The target was the UPF0102 protein HWE23_07060 from Alphaproteobacteria, or possibly one domain of it. Its binding site comprised a largely nonpolar helical face, neighbouring strand residues, and loops rich in tryptophan and basic side chains.

Target sequence: MQKRDRLQTKRRRNAYRLGLGAETLAALALQITGWRILKRRYKTSAGEIDLIAKRGKTVAFVEVKARKTRDAALDAVTYRSQQRIGRAARIFIAEHPKAGFFTLRFDVVIVRPWRWPERLADAFQPPFD

Starting minibinder, 82 residues: MRELSPEEFIEAIYDTLRSFDEEQGREILRFLFRFRKDDPELRREGRSAFRRAIERALERGDGRKARELLALYRRFFDPEDQ

Structure prediction before any mutation:
């Protein structure tokens, strides 16, 4: 039991560190195309948003998916994760009133090893009804 | 959409890291290093991409870039078995 718990903790820590690198690469790819990163790993009571970025009059709430293949990354964008991100985005808007003056969008950035990140603009619209 | 070859990806990361925070560079390298470690096919692909990027730097006469890429290559791929 303890041995399995240690392996589980090690796997979770490794996944967290892997996510940091993928998010940094995604942020870099956004910055090169003119986005300014407002928040990284924005934590709320409703969940966490990987990146929040702004370009012109658009604010994007970005989910980063790091996988070996594109299909695996797309499969990881679930309905539940979209709901969580949408709830967290509403909290961001409440905490940053000026955000309401911008077009709000939900993007996915797919990160695969040895490939430049692929941004899927306007990839989902969280359920609000 | 960018469709960079693996060696062009290495070059873009290198060029960007020269301009950006060293800590961001370390995070990206850890990401690539861990995928490389866990998958032999990705290790082979990464090794080939680095070698091609180094060759391209030498062809262009950019000795500093070639040396720095070689240093990264040695850190990523055990040249070891001396």
């Amino acid at each position: 039991m303890q041995k399995r718990d240690r392996l589980q903790t090690k796997r979770r820590r490794n996944a967290y560190r892997l996510g940091l690198g993928a998010e940094t690469l995604a942020a870099l790819a956004l910055q090169i195309t003119g986005w300014r990163i407002l928040k990284r790993r924005y934590k709320t009571s409703a969940g966490e948003i990987d990146l929040i970025a702004k370009r012109g009059k658009t604010v994007a709430f970005v989910e980063v998916k790091a996988r070996k293949t594109r299909d695996a990354a797309l499969d990881a964008v679930t309905y539940r994760s979209q709901q969580r991100i949408g709830r967290a985005a509403r909290i961001f808007i409440a905490e940053h009133p000026k955000a309401g003056f911008f077009t709000l969008r939900f993007d996915v950035v797919i990160v695969r090893p040895w490939r430049w990140p692929e941004r899927l603009a306007d990839a989902f619209q969280p359920p609000f009804d | 959409m960018r469709e960079l070859s693996p060696e062009e990806f290495i070059e873009a990361i290198y060029d960007t890291l020269r301009s950006f925070d060293e800590e961001q560079g370390r995070e990206i390298l850890r990401f690539l290093f861990r995928f490389r470690k866990d998958d032999p096919e990705l290790r082979r692909e990464g090794r080939s991409a680095f070698r091609r990027a180094i060759e391209r730097a030498l062809e262009r006469g950019d000795g500093r870039k070639a040396r720095e890429l070689l240093a990264l290559y040695r850190r990523f791929f055990d040249p070891e078995d001396q």

At the start, binder helix 1 lay against the target loop carrying Trp114, Arg115 and Trp116. Helix 2 ran along the target helix from Asn14 to Leu25, and helix 3 reached target Lys68 and Pro113 to Arg115. Each design was made from, and compared with, the best design up to that point, termed the template. All structures and effects on binding were computed, and none was measured in the laboratory.

## Design 1: F9T/T16L

F9T/T16L, in binder helix 1, was predicted to boost binding and became the template. Thr9 kept the phenylalanine's contacts with target Trp114, Arg115 and Trp116 but gave up Leu25, which binder Ile13 now reached. Position 16 switched from target Leu28 to Trp116, and binder Phe33 gained contact with Trp114. A smaller residue at 9 and a more hydrophobic one at 16 may have improved the fit around the tryptophans, although neither was tested alone.

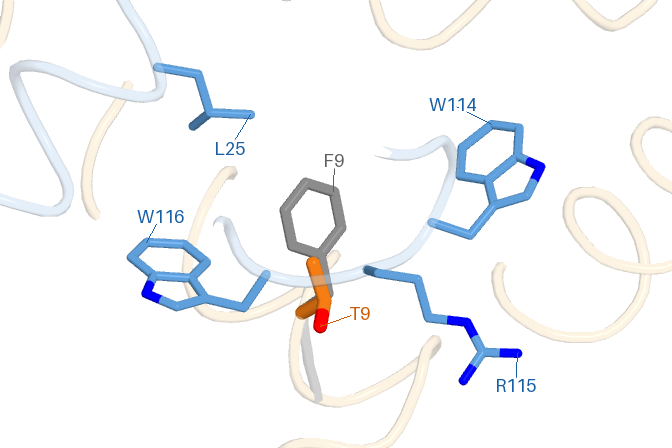
F9T beside target Leu25, Trp114, Arg115 and Trp116, with the old side chain in gray, the new one in orange and target residues in blue. Each close-up shows one of several predicted models, with close polar atoms joined by dashes; only those that persist from model to model count as bonds in the text.

## Design 2: F20W/E45M

F20W/E45M was predicted to diminish binding greatly. In the template, binder loop residue Phe20 rested on target Leu28, while Glu45 in helix 3 touched target Trp114 and formed a salt bridge with Arg115. The variant could not be placed reliably on the target. Crowding by the larger indole and loss of the charge pair were both plausible causes.

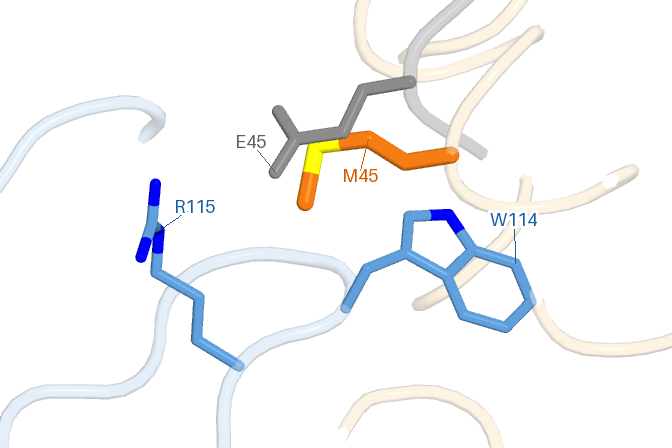
E45M with target Trp114 and Arg115.

## Design 3: A12G/R30K

Predicted binding was sharply diminished by A12G/R30K. Binder Ala12 had packed against target Trp116, and binder Arg30 had touched Leu18 near the positive Arg17. No dependable complex emerged. Glycine removed a contacting methyl group and may have destabilized helix 1, whereas lysine preserved the charge at 30, but their effects were not separated.

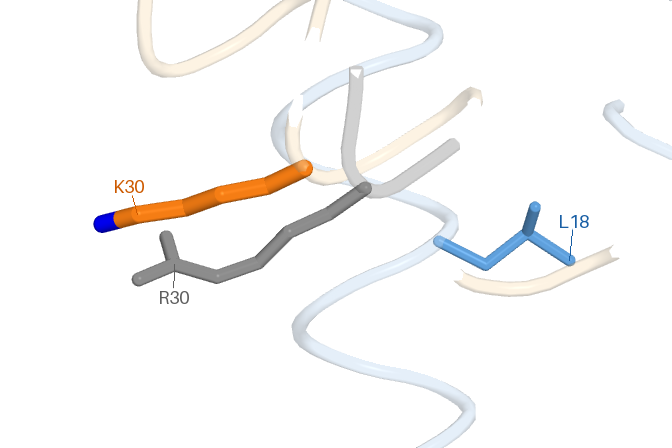
R30K with target Leu18.

## Design 4: F31H/F35Y

The helix 2 pair F31H/F35Y was predicted to diminish binding. Binder Phe31 had sat among target Gly21, Ala22, Ala66, Val111 and Arg112, of which histidine retained only the first two. Tyr35 kept target Pro113 but exchanged Lys68 for Trp114, and binder Glu45 lost its salt bridge to Arg115. The smaller, more polar imidazole probably filled this largely nonpolar hollow less well, though the tyrosine may also have contributed.

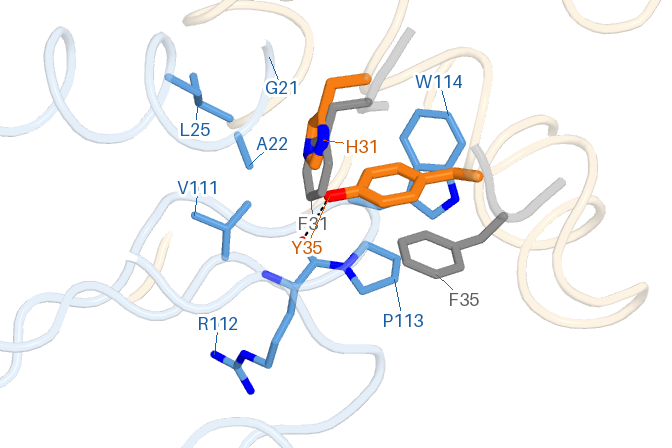
F31H/F35Y with target Gly21, Ala22, Leu25 and Val111 to Trp114.

## Design 5: E27L

E27L left predicted binding essentially unchanged and was not adopted. Glu27, in binder helix 2, had touched target Leu20 and hydrogen-bonded to Thr24, whereas leucine kept only the Leu20 contact. Either the bond contributed little, as is common where water competes, or nonpolar packing offset its loss.

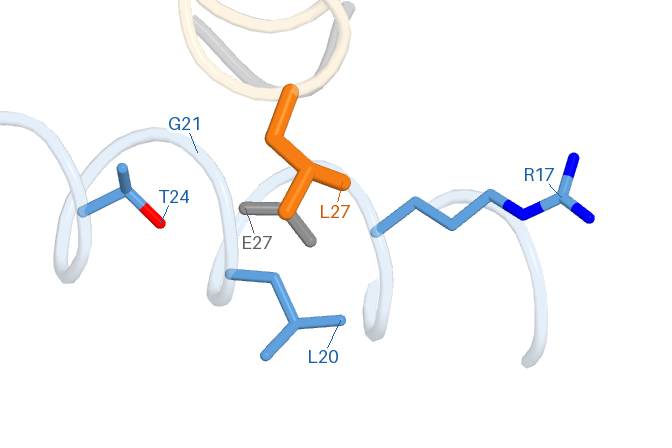
E27L with target Arg17, Leu20, Gly21 and Thr24.

## Design 6: D39Y

The single change D39Y was predicted to diminish binding severely. Asp39, in the binder loop after helix 2, had formed a salt bridge with target Lys68, and the variant's position on the target was uncertain. A bulky neutral ring could not reproduce that charge pair and may also have disturbed the loop.

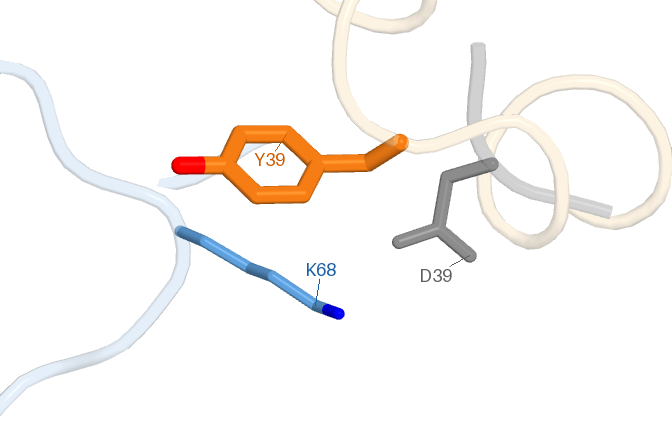
D39Y with target Lys68.

## Design 7: L32D/F35Y

With L32D/F35Y, computed binding was strongly diminished. Binder Leu32 had lain against target Trp114, and binder Phe35 against Lys68 and Pro113. Modelling gave no trustworthy arrangement for the variant. Burying a carboxylate beside the indole would probably be costly, but F35Y, also present in design 4, could not be excluded as a cause.

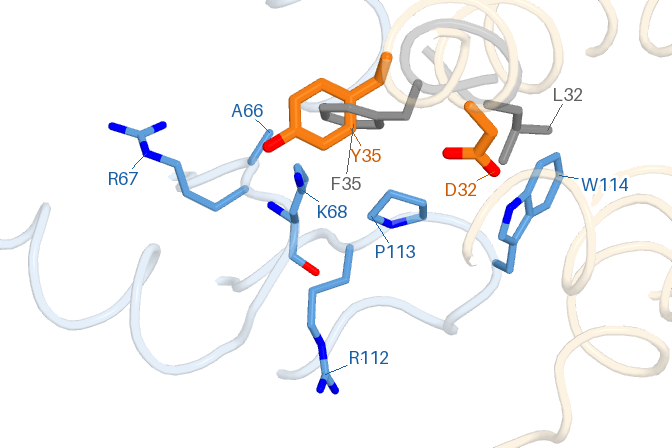
L32D/F35Y laid onto the template's pose, with target Ala66 to Lys68 and Arg112 to Trp114.

## Design 8: T9D/F31D

T9D/F31D was predicted to diminish binding by a wide margin. Binder Thr9 had contacted target Trp114 to Trp116, and binder Phe31 had filled the hollow over Gly21 and Ala22. With both replaced, no convincing binding mode was found. Despite the target's nearby arginines, these positions appeared to need packing that short, charged side chains could not supply, although either change might have dominated.

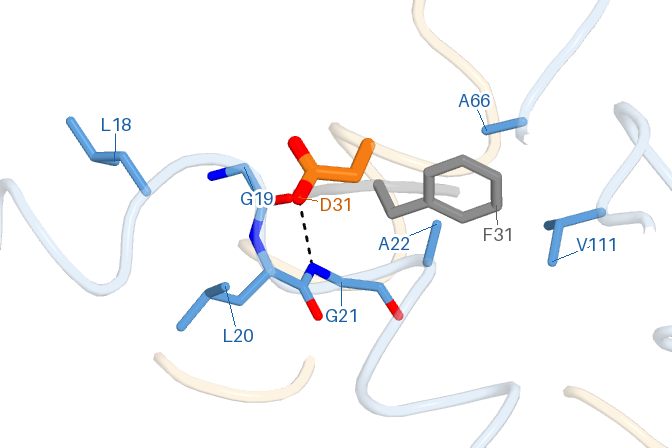
F31D with target Leu18 to Ala22, Ala66 and Val111.

## Design 9: E27D/F35N

Combined, E27D/F35N diminished predicted binding. The shorter Asp27 lost the hydrogen bond to target Thr24 and only grazed Arg17, Leu20 and Gly21. Asn35 made no lasting contact where phenylalanine had met target Lys68 and Pro113. Because design 5 had tolerated losing the same hydrogen bond, removal of the ring at 35 was the likelier cause.

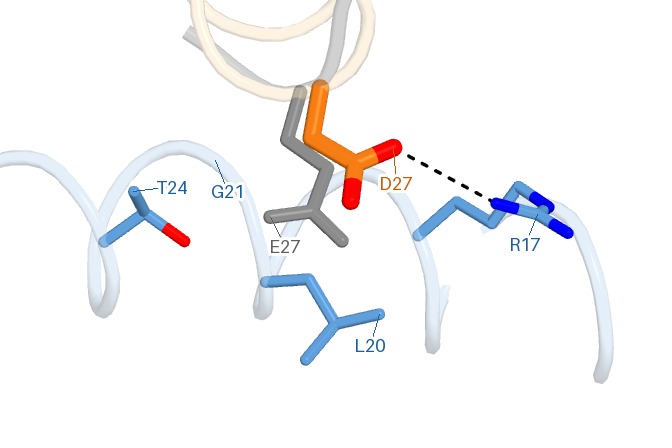
E27D with target Arg17, Leu20, Gly21 and Thr24.

## Design 10: F20L/R34F

F20L/R34F was predicted to boost binding, and both changes entered the template. Each position kept its partner, with binder Leu20 on target Leu28 and binder Phe34 on target Leu18. Binder Phe31 also gained Leu18 while losing Ala66. Phenylalanine at 34 plausibly offered a better hydrophobic surface and removed a positive charge near a basic site, but its share of the gain was not isolated.

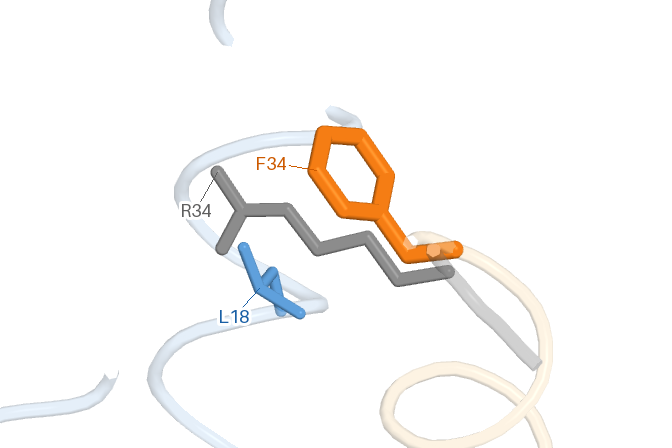
R34F with target Leu18.

## Design 11: L32K

L32K greatly diminished modelled binding. Binder Lys32 formed a hydrogen bond to the backbone of target Arg112 in place of leucine's packing against Trp114, and binder Phe31 lost contact with Arg112. The new bond apparently could not repay the loss of nonpolar contact. Together with design 7, this suggested that position 32 tolerated charge of either sign poorly.

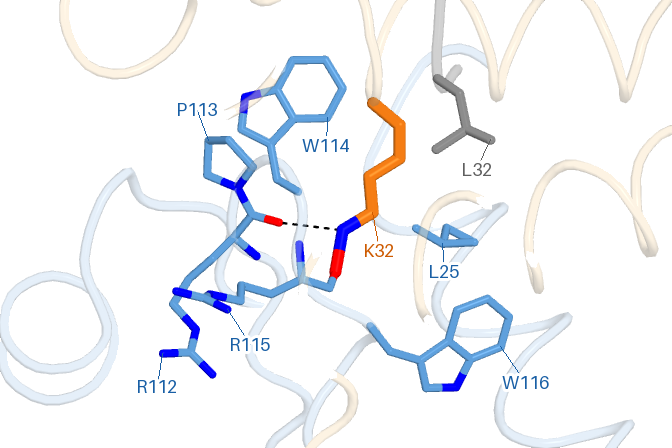
L32K with target Leu25 and Arg112 to Trp116.

## Design 12: E27D/F31Y

E27D/F31Y had no appreciable effect on predicted binding, so the template was retained. This time binder Asp27 kept both the contact with target Leu20 and the hydrogen bond to Thr24. Tyr31 still packed against target Leu18, Gly21, Ala22 and Val111, and it hydrogen-bonded to the Arg112 backbone. The hollow thus seemed to accept another six-membered aromatic ring, with no evident benefit from the added bond.

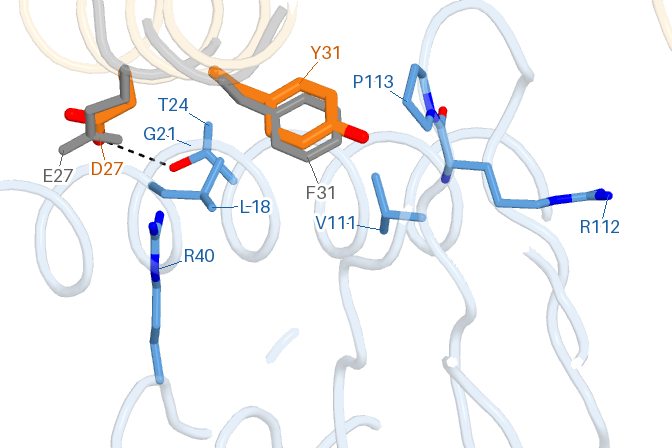
E27D/F31Y with target Leu18, Gly21, Thr24, Arg40 and Val111 to Pro113.

## Design 13: P6V/F77M

P6V/F77M was predicted to diminish binding. In binder helix 1, Pro6 had touched target Arg115, whereas valine met Trp114. In helix 4, methionine did not maintain the contact of Phe77 with Trp114, which binder Phe76 now reached. This rearrangement around the indole may have been less snug, but the contacts did not show which change was responsible.

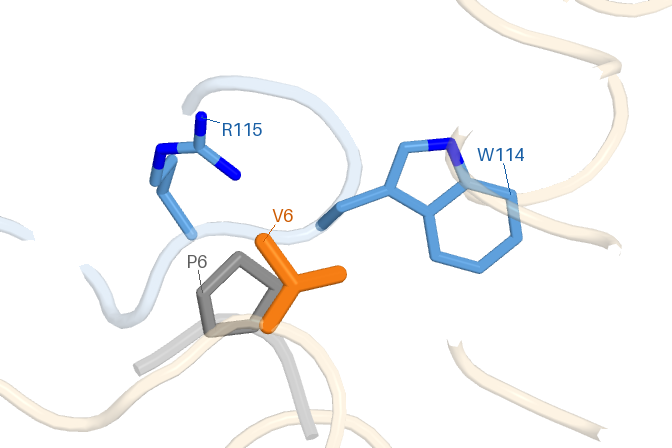
P6V with target Trp114 and Arg115.

## Design 14: I13F/F35A

Binding was predicted to diminish with I13F/F35A. Binder Phe13 retained isoleucine's partners, target Leu25 and Trp116, while Ala35 kept target Pro113 but no longer reached Leu18 or Lys68. Binder Phe31 lost Arg112, binder Glu45 lost Trp114 and its Arg115 salt bridge, and binder Lys37 approached the like-charged target Lys10. A gap at 35, extra bulk at 13, or both may have shifted the interface.

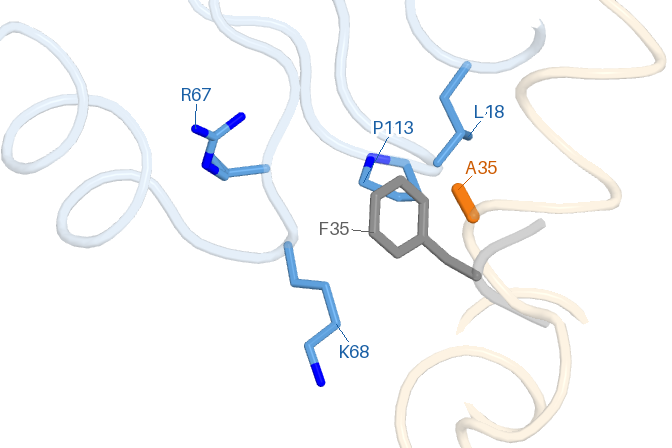
F35A with target Leu18, Arg67, Lys68 and Pro113.

## Design 15: R30N

R30N was predicted to boost binding and was carried into the template. Arg30, in binder helix 2, had lain against target Arg17, placing two positive charges together. The short, neutral asparagine only brushed that residue. As no new contact appeared, relief of repulsion was the most likely explanation. The lysine in design 3 would have preserved this repulsion.

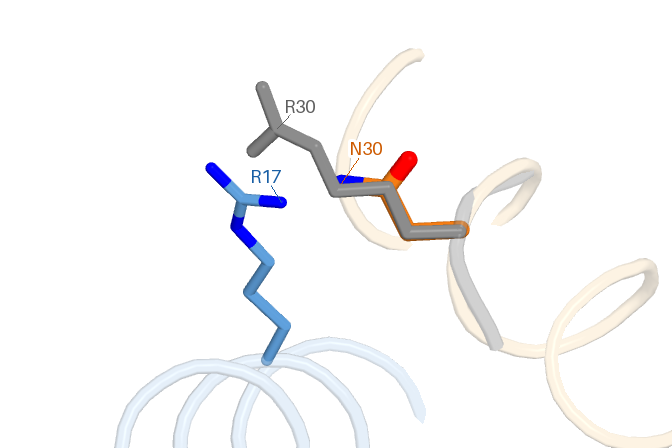
R30N with target Arg17.

## Design 16: F35L/R36Y

The adjacent changes F35L/R36Y diminished computed binding. Binder Phe35 had spanned target Leu18, Lys68 and Pro113, but leucine reached only Leu18. Neither residue at 36 engaged the target consistently. Binder Phe31 lost Arg112 and binder Phe34 lost Leu18, losses that a new salt bridge from binder Glu27 to target Arg40 apparently did not offset. The contacts implicated position 35, although an indirect effect of Tyr36 remained possible.

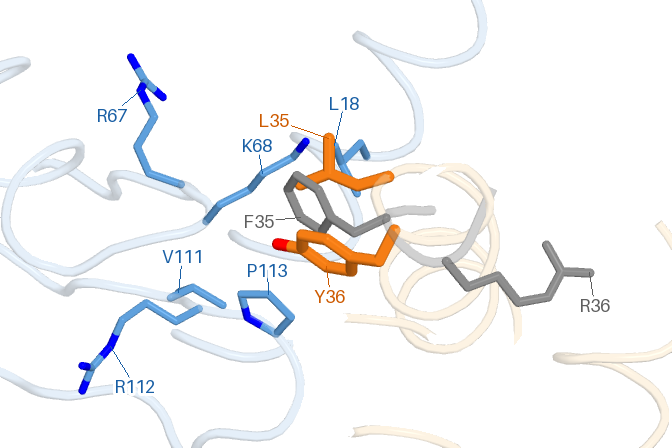
F35L/R36Y with target Leu18, Arg67, Lys68 and Val111 to Pro113.

## Design 17: E27K

Predicted binding stayed about level after E27K, which was not carried forward. Lysine kept the contact with target Leu20 but lost the hydrogen bond to Thr24, and binder Ile28 lost contact with target Leu25. Tolerance of a charge reversal, as of leucine earlier, suggested that the charge at 27 mattered little.

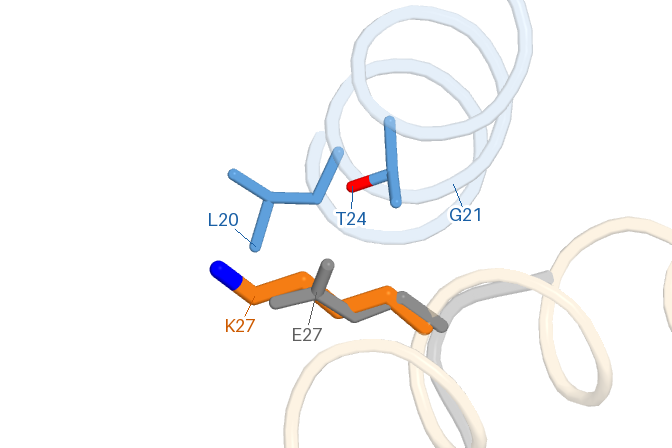
E27K with target Leu20, Gly21 and Thr24.

## Design 18: I13L

I13L was predicted to diminish binding drastically. Binder Leu13 touched the same target residues as isoleucine, Leu25 and Trp116, so the contacts did not explain the result. A preference for isoleucine's β-branched shape was possible and would also fit design 14.

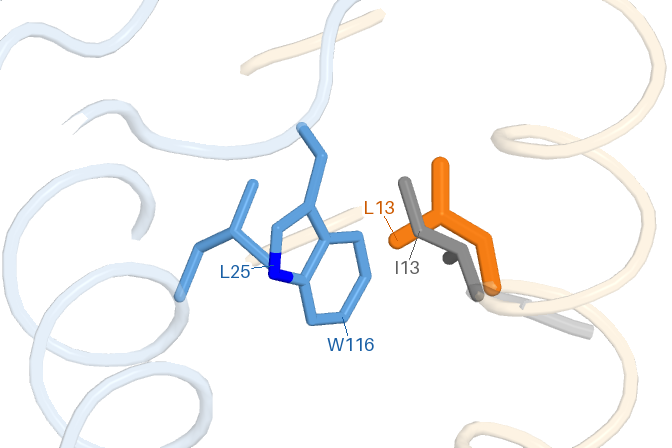
I13L with target Leu25 and Trp116.

## Final design and target preferences

Design 15 was the best overall, carrying F9T/T16L/F20L/R30N/R34F. Together these changes were predicted to boost binding greatly over the starting minibinder, and the interface was modelled with confidence.

Final sequence: MRELSPEETIEAIYDLLRSLDEEQGREILNFLFFFRKDDPELRREGRSAFRRAIERALERGDGRKARELLALYRRFFDPEDQ

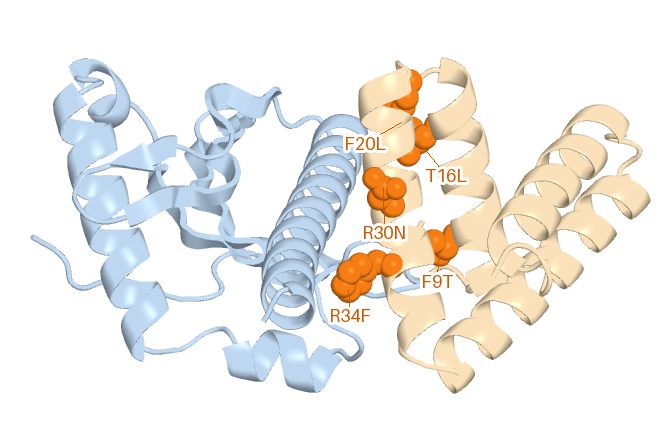
The final complex, with the target in pale blue, the binder in pale orange and side chains that differ from the start as orange spheres.

The predictions favored a binder that surrounded the target's two loop tryptophans with closely fitted, mostly nonpolar side chains. Binder Leu4, Thr9, Ala12, Ile13 and Leu16 met Trp116, with Thr9 also hydrogen-bonding to its backbone, while Ile10, Leu32, Phe33, Phe50 and Phe77 met Trp114. Along the target helix, they favored phenylalanine or tyrosine at binder position 31 over Gly21 and Ala22, and the pairing of binder Leu20 and Phe34 on target Leu28 and Leu18. Phenylalanine appeared best at 35, bridging target Leu18, Lys68 and Pro113, although every replacement there came with a second change.

Among polar positions, the predictions favored aspartate at 39, opposite target Lys68, and a small neutral residue at 30, beside target Arg17, while position 27 was permissive. They argued against charge at 32, small polar residues at 31 or 35, and the assumption that a conservative exchange at 13 would be harmless.